A glutamate on one helix of the target, ACR from Hoylesella saccharolytica, lay between an acidic loop and a patch of aromatic side chains, where the first helix of a 70-residue minibinder met it with arginines. Every structure and outcome described here was computed rather than measured.

The target sequence: MCDLETFQLHLKMLKEGENRFKYSLDDGFFEAIDAPEVKSGKLDVELSAHRNADFFELNFHTKGWVNIPCDLCLDDMKQPIDTANRLLVKFGEAYSEDDEQVVVEENNPVLDLSWFIYEFIVLNIPIKHVHAPGKCNPEMIDMLHTHMAAQGAGDNEQQSIDPRWMKLKEIKNNIKD

The starting binder: MKFSKRQMRVFRRYYYGSPLIQLIYSEYLRMNGMSVEDFSDEQLYEVSRLMRADGGQAKREAIEALLRQQ

Folding the sequences together gives this model.
């Protein structure tokens, strides 16, 4: 469904002054991003890109909702999103990025907006993984308290062989470089 | 298996922002004979991909195991 290529912004093709873009995000966007927290949603993004020579001010307004699973009860939560965010972009010698500033190589003048948009959405989610007070299973809160008090560092137990063990072993070994 | 700085920032917010998530990941790895302390942040991001696989089955199993230990 969602083609992440549509989120590539070609900076040299922007006219001086105001450029406007609109994006519709759906489950395909989140599937393509494949990030840990948000897996589905429906949002509209409005981008105002103001170009002044080699400097670009990108202002995003993202509005809609996402589904996030409650980590305590696993039920999906529909979380409304309404956020405004700004990126300052300029050309330079090597790509770099900070929270609000991005430098793009002039000989590769394409900025992929997808992960910026995803991060803006995630940052708008309240402190989380739990429902509002009174809606989460108190047994899970007790579980957290019990295990933080009782579990010490360094307690390793090998369980029965799990098919996922092989993939975990690959993860542990592949980053050993 | 390199992630961008923005991807890692998103993951660290998710993981380190919740003691419950950290507990769940620790239990999942323990069930497989491993310790969460032996994994770097990038490795934990890859673990998160496994925990999302199969509709989140691994995450549910870890939560159920923690509940049984109460």

That glutamate was the target's E119. Binder R6 and R9 formed salt bridges with it and with the target's E97 and D99, respectively, while binder V10 rested against W115 and Y118. The binder's second and third helices and the loop between them covered the target's L168 and I171. Its fourth helix lay along a target helix bearing E139, M140, M143 and H147.

The first design changed R to Q at position 9. Predicted affinity fell below that of the starting binder. Glutamine can hydrogen bond but has no charge to pair with the target's D99 and E119, which may account for the loss. The variant could not be placed reliably on the target, so its new contacts were unknown.

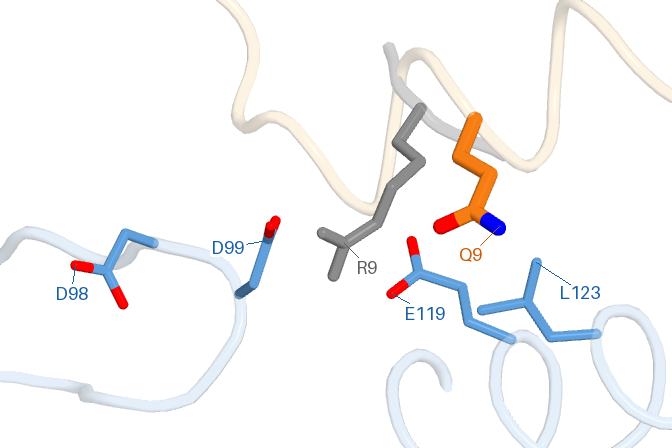
R to Q at position 9 near the target's D99 and E119, with the old side chain gray, the new one orange and target residues blue. Dashes in these pictures mark polar contacts in a single prediction; the text follows the consensus of the predictions, so the two can differ.

With P to W at position 19, modelled binding was severely impaired. The proline, early in the binder's second helix, had fitted against the target's L144. No trustworthy arrangement emerged for the variant, but a bulky indole plausibly needed more room than this spot offered.

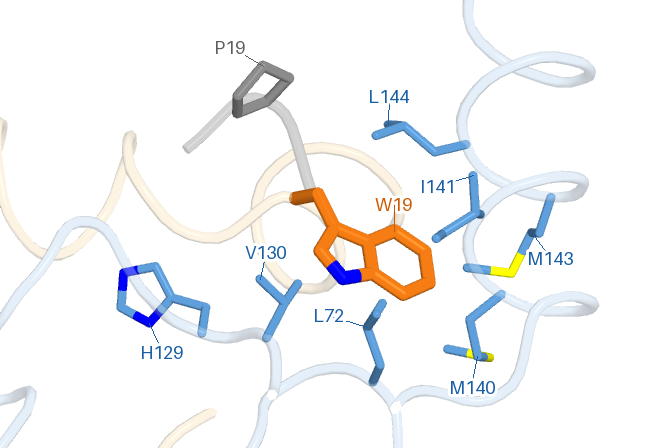
P to W at position 19, with the variant laid onto the earlier design's pose near the target's L72, M140 and L144.

When R to Y at position 60 went into the binder, expected affinity fell. This arginine in the fourth helix had made no lasting contact with the target, and the tyrosine variant's placement was uncertain, so the contacts offered no explanation.

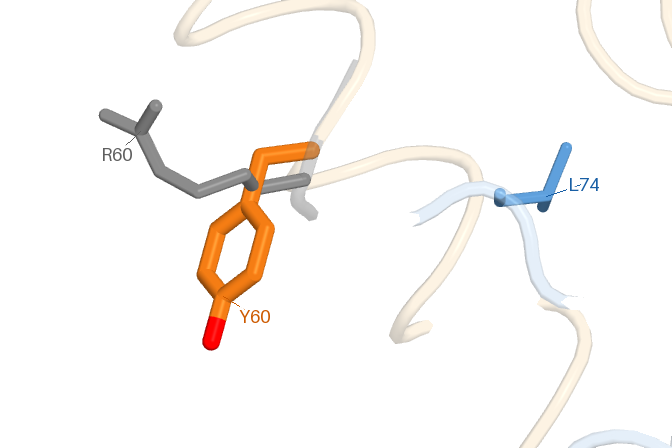
R to Y at position 60, shown with the target's L74.

The edit R to L at position 9 left predicted affinity diminished, and again the complex could not be modelled with confidence. Leucine suits a helix but offers nothing to the carboxylates of the target's D99 and E119. Polar and nonpolar replacements had both done worse, suggesting that arginine's charge and reach mattered.

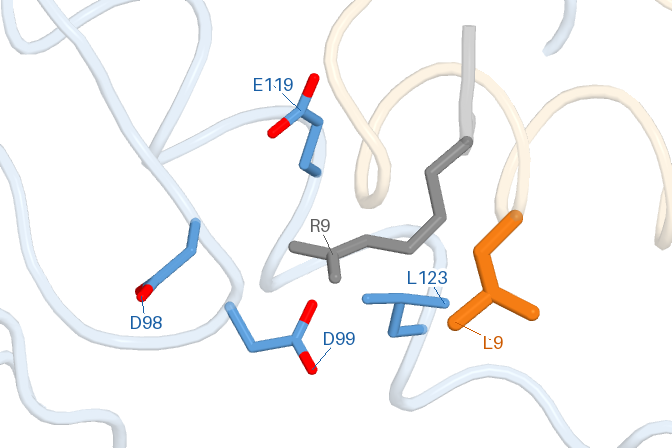
R to L at position 9, near the target's D99 and E119.

Under L to K at position 67, computed binding improved. The leucine, near the end of the fourth helix, had touched the target's E139, M140 and M143. Lysine gave up the methionines but stayed against E139 and formed a salt bridge with it, its amine probably suiting that acidic neighbor better. Elsewhere, binder L20 gained contact with M140 and binder Q70 with T146. This became the best design so far, and K67 was carried forward.

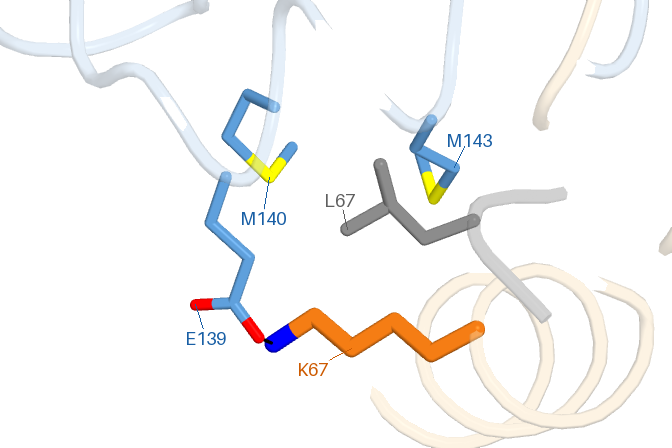
L to K at position 67, beside the target's E139, M140 and M143.

Putting R to Q at position 30 into that binder lowered its predicted affinity. The arginine, in the second helix, had lain against G154 in a target loop, whereas glutamine only grazed N156. A new backbone hydrogen bond between binder D38 and target K172 did not make up the difference. The shorter side chain may have been less able to follow the loop.

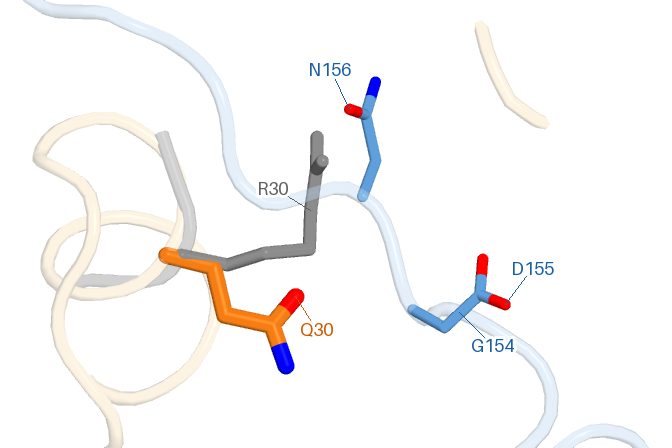
R to Q at position 30, beside the target's G154, D155 and N156.

For D to Q at position 38, modelled affinity was lower than in the best design so far. The aspartate, in a binder loop, had formed a salt bridge with the target's K172. Glutamine still touched that lysine and hydrogen bonded to it, but a neutral amide was apparently a poorer partner than a carboxylate.

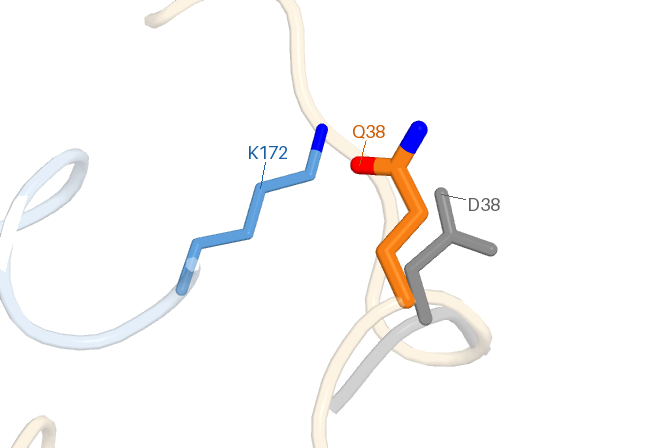
D to Q at position 38, next to the target's K172.

Binding was also predicted to be impaired by R to E at position 30. Like glutamine, glutamate lost the contact with the target's G154 and only brushed N156. Repulsion from nearby D155 could have contributed, but the loss of arginine's length and positive charge was the explanation that fitted both replacements.

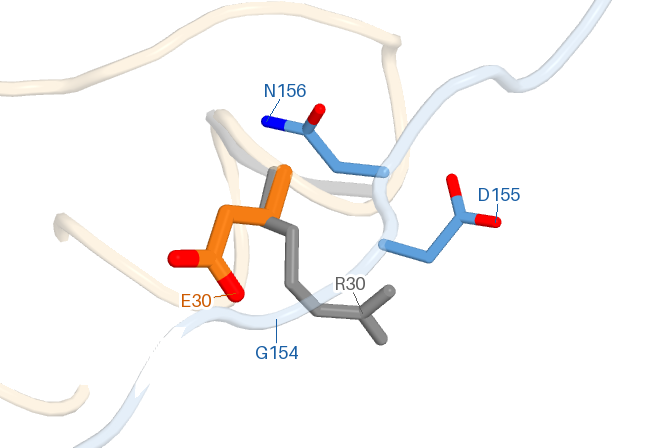
R to E at position 30, beside the target's G154, D155 and N156.

When R to E at position 60 was introduced, expected affinity rose sharply. Neither side chain held a steady contact with the target, and the differences appeared elsewhere. Binder R6 settled against the target's E97 and hydrogen bonded to the backbone of D99, and binder R49 regained a salt bridge with D34. Meanwhile, binder F11 and Y45 left the target's P36, and binder D38 lost its bridge to K172.

These exchanges did not clearly explain so large a gain. Since tyrosine had done worse here, simply removing arginine seemed insufficient, and glutamate may have helped the charge balance within an arginine-rich binder. The design with E60 and K67 became the best so far.

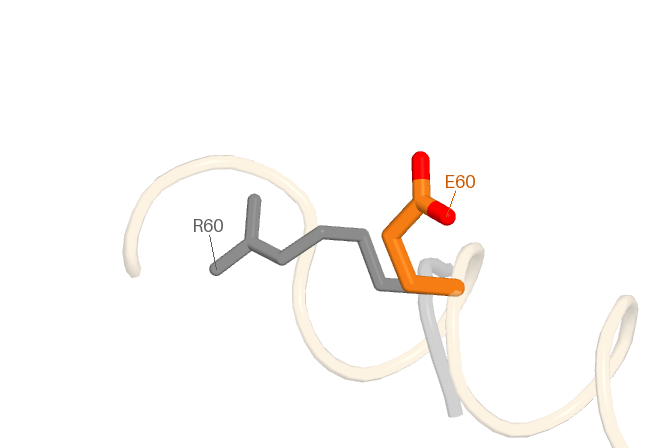
R to E at position 60, with no target residue close enough to be drawn.

The edit Q to E at position 57 reduced predicted affinity. In the fourth helix, glutamine had only skimmed the target's R164, and glutamate made a salt bridge with it. Binder F11 also returned to P36, but R6 no longer lay against E97 and R49 lost its bridge to D34. The new ion pair may have been worth less than the contacts that disappeared with it.

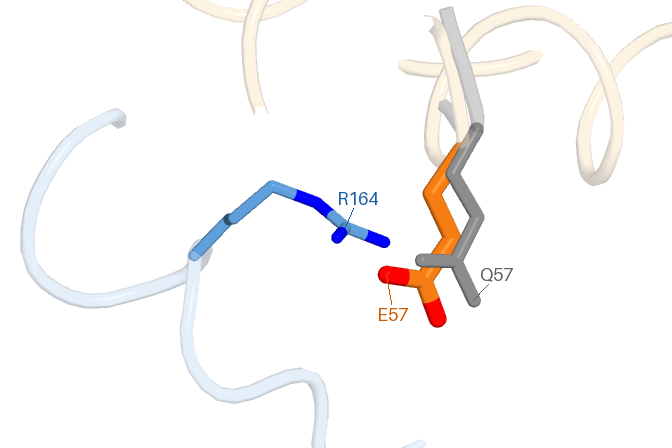
Q to E at position 57, near the target's R164.

With R to L at position 13, computed binding was greatly impaired. From the first helix, arginine had hydrogen bonded to the target's backbone at V122 and I125 and rested against I127. Leucine made only faint contact with L123, and binder R6 eased away from E97. Although these target residues are hydrophobic, their backbone carbonyls appeared to call for a long hydrogen bond donor.

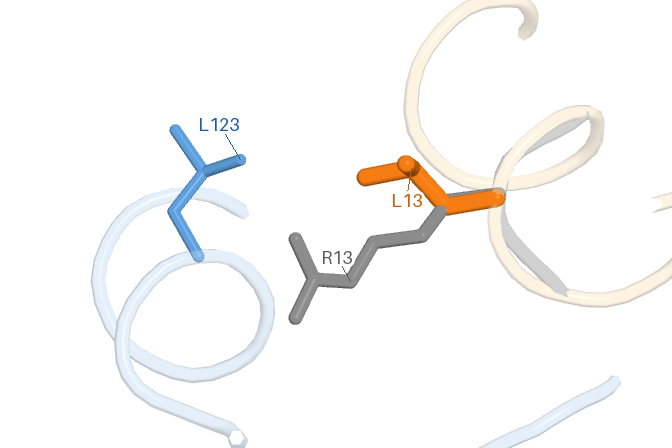
R to L at position 13 near the target's L123, with the old binder laid onto the new pose.

When K to N at position 67 was made, predicted affinity dropped steeply. Lysine's salt bridge and side-chain contact with the target's E139 gave way to a glancing touch on M143. Binder F11 and Y45 regained P36, while R49 lost its bridge to D34. Short and neutral, asparagine seemed to supply neither leucine's nonpolar surface nor lysine's charge.

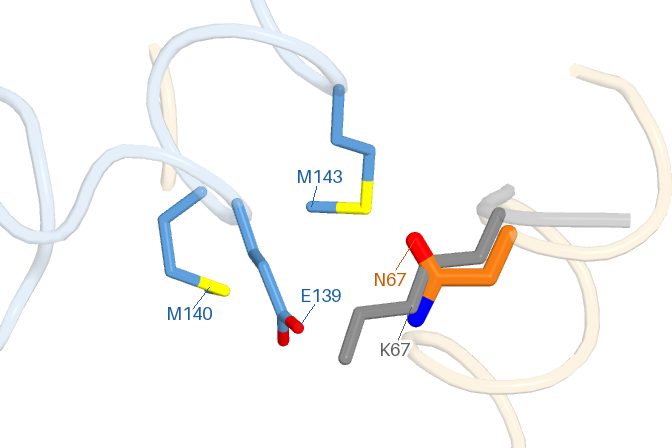
K to N at position 67, beside the target's E139, M140 and M143.

For V to T at position 10, modelled affinity improved over the best design so far. Valine had touched the target's P36, W115, Y118, E119 and V122, and threonine kept Y118, E119 and V122. Binder R6 also lost its close fit against E97, and binder V47 left L168. Threonine has nearly valine's shape, and its hydroxyl may have been more comfortable beside E119, but no new hydrogen bond appeared and the contacts did not explain the gain. T10 joined E60 and K67 in the best design so far.

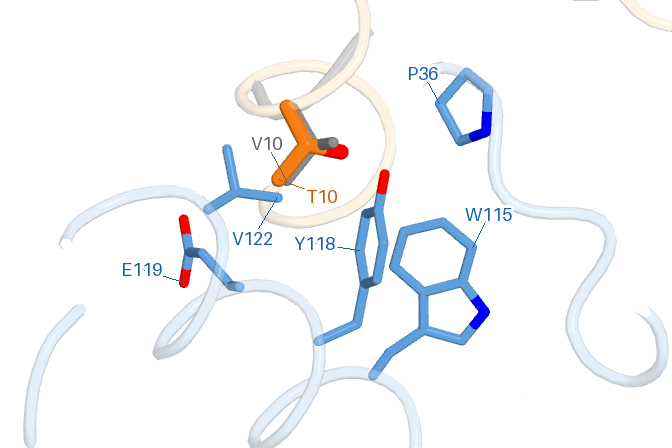
V to T at position 10, among the target's P36, W115, Y118, E119 and V122.

Expected binding was much weaker under L to E at position 66. Leucine had lain against the target's M143 and H147, with a backbone hydrogen bond to H147. Glutamate kept no stable contact, and the binder shifted on the target. Binder D38 regained its bridge to K172 and V47 met L168 and I171, but the R6 bond to D99, the T10 contact with Y118 and a bond from binder S18 to the D71 backbone were lost. A carboxylate probably could not replace the nonpolar contact that steadied the fourth helix.

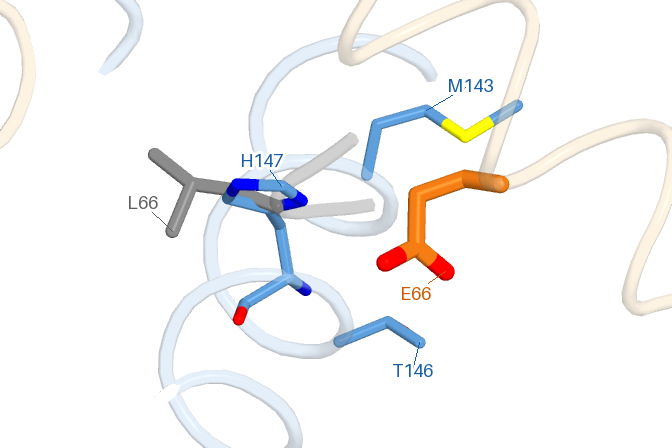
L to E at position 66 near the target's M143, T146 and H147, with the old binder laid onto the new pose.

When E to R at position 61 went into the binder, predicted affinity held about level. The glutamate, in the fourth helix, had sat near the like-charged target residue D162. Arginine touched I161 but came near the target's R164, which binder A58 no longer contacted. One repulsion seemed to have been traded for another, and the edit was not kept.

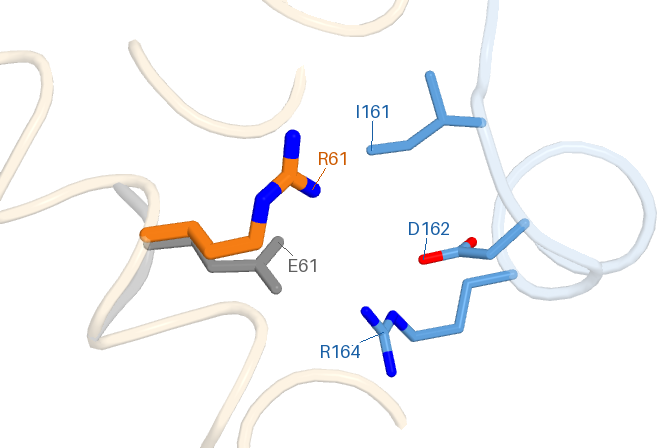
E to R at position 61, near the target's I161, D162 and R164.

The edit R to Y at position 52 greatly diminished computed affinity. From the third helix, arginine had engaged the target's D34 through both a salt bridge and a backbone hydrogen bond, while touching P36 and the like-charged K39. Tyrosine retained only contact with K39. Binder R30 gained a bond to the D155 backbone, Y45 met P36 and V47 met L168, while R6 lost its bond to D99. The hold on D34 apparently mattered much more than relief from repulsion by K39.

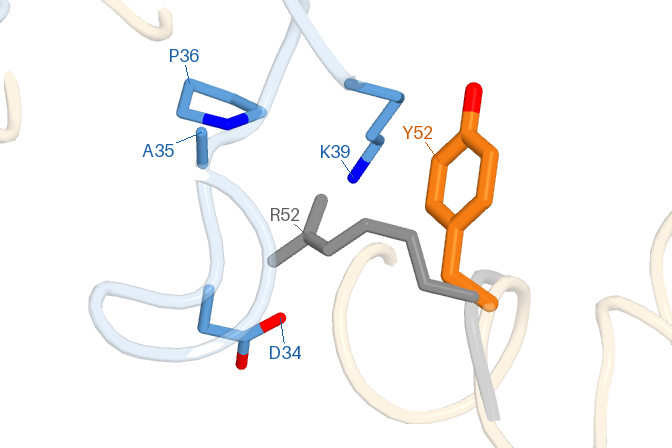
R to Y at position 52, beside the target's D34, P36 and K39.

Modelled binding was essentially preserved under D to Q at position 54. Neither residue in this binder loop made persistent contact with the target, which fitted a tolerant position. Binder D38 recovered its bridge to K172 and R52 was no longer close to the charge of K39, without a net benefit. The edit was not carried forward.

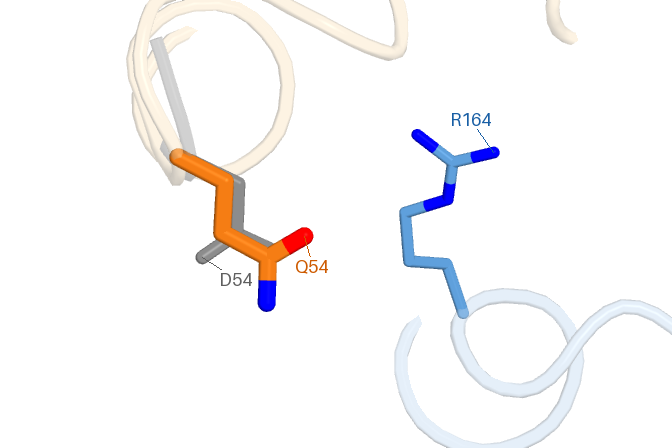
D to Q at position 54, shown with the target's R164.

When R to Q at position 9 was tried again, now alongside T10, E60 and K67, predicted affinity fell sharply. This time the contacts could be read: the salt bridges to the target's D99 and E119 vanished, and glutamine scarcely reached E119. Binder V47 gained contact with I171, and R52 lost P36. The result reinforced the inference that this acidic pocket needed a long, positive side chain.

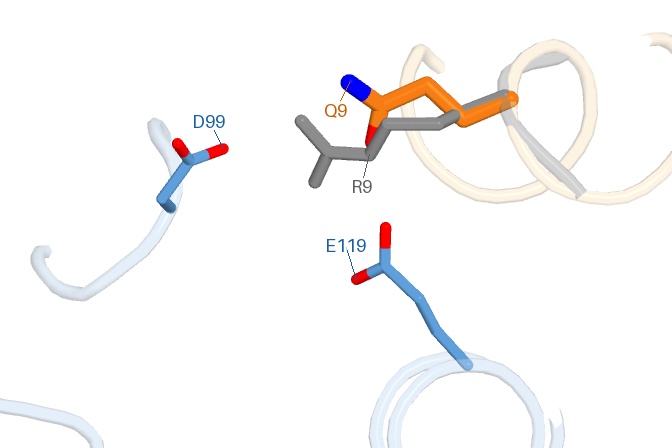
R to Q at position 9, beside the target's D99 and E119.

The best design overall carried V to T at position 10, R to E at position 60 and L to K at position 67. It was predicted to bind far better than the starting binder, and its interface was modelled with confidence.

Its sequence: MKFSKRQMRTFRRYYYGSPLIQLIYSEYLRMNGMSVEDFSDEQLYEVSRLMRADGGQAKEEAIEALKRQQ

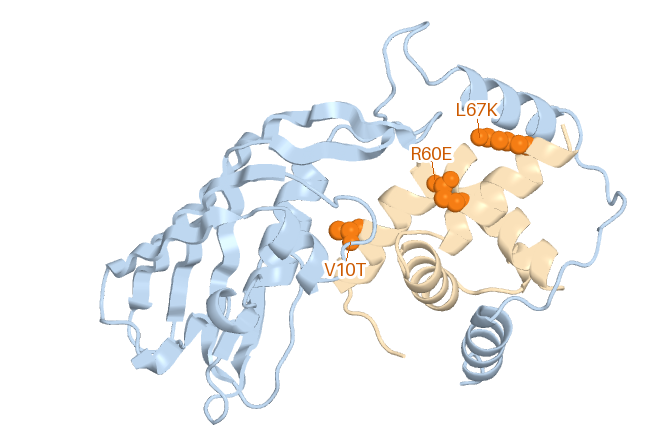
The whole final complex, with the target pale blue, the binder pale orange and the side chains that differ from the start as orange spheres.

Against this target, the predictions favored long, basic side chains facing acids and exposed backbone: binder R9 at the target's D99 and E119, R13 at the backbone around I125, R52 at D34 and K67 at E139. Binder R30 was also preferred beside the loop around N156. Between these polar sites, they favored nonpolar L66 against M143 and H147 and compact P19 against L144. Binder R6 at E97 and E119, L20 near M140 and L144, and M34, F39 and L50 across L168 and I171 also carried the modelled interface, though none was varied. Threonine was preferred to valine at position 10 and glutamate to arginine at position 60, for reasons the contacts left open, and aspartate did better than glutamine at position 38.

The predictions argued against shortening or neutralizing the basic side chains at positions 9, 13, 30, 52 and 67, and against tryptophan at position 19, tyrosine at position 60 or an acid at position 66. Positions 54 and 61 tolerated the edits tried, while an acid at position 57 lowered predicted affinity even though it formed a salt bridge with the target's R164.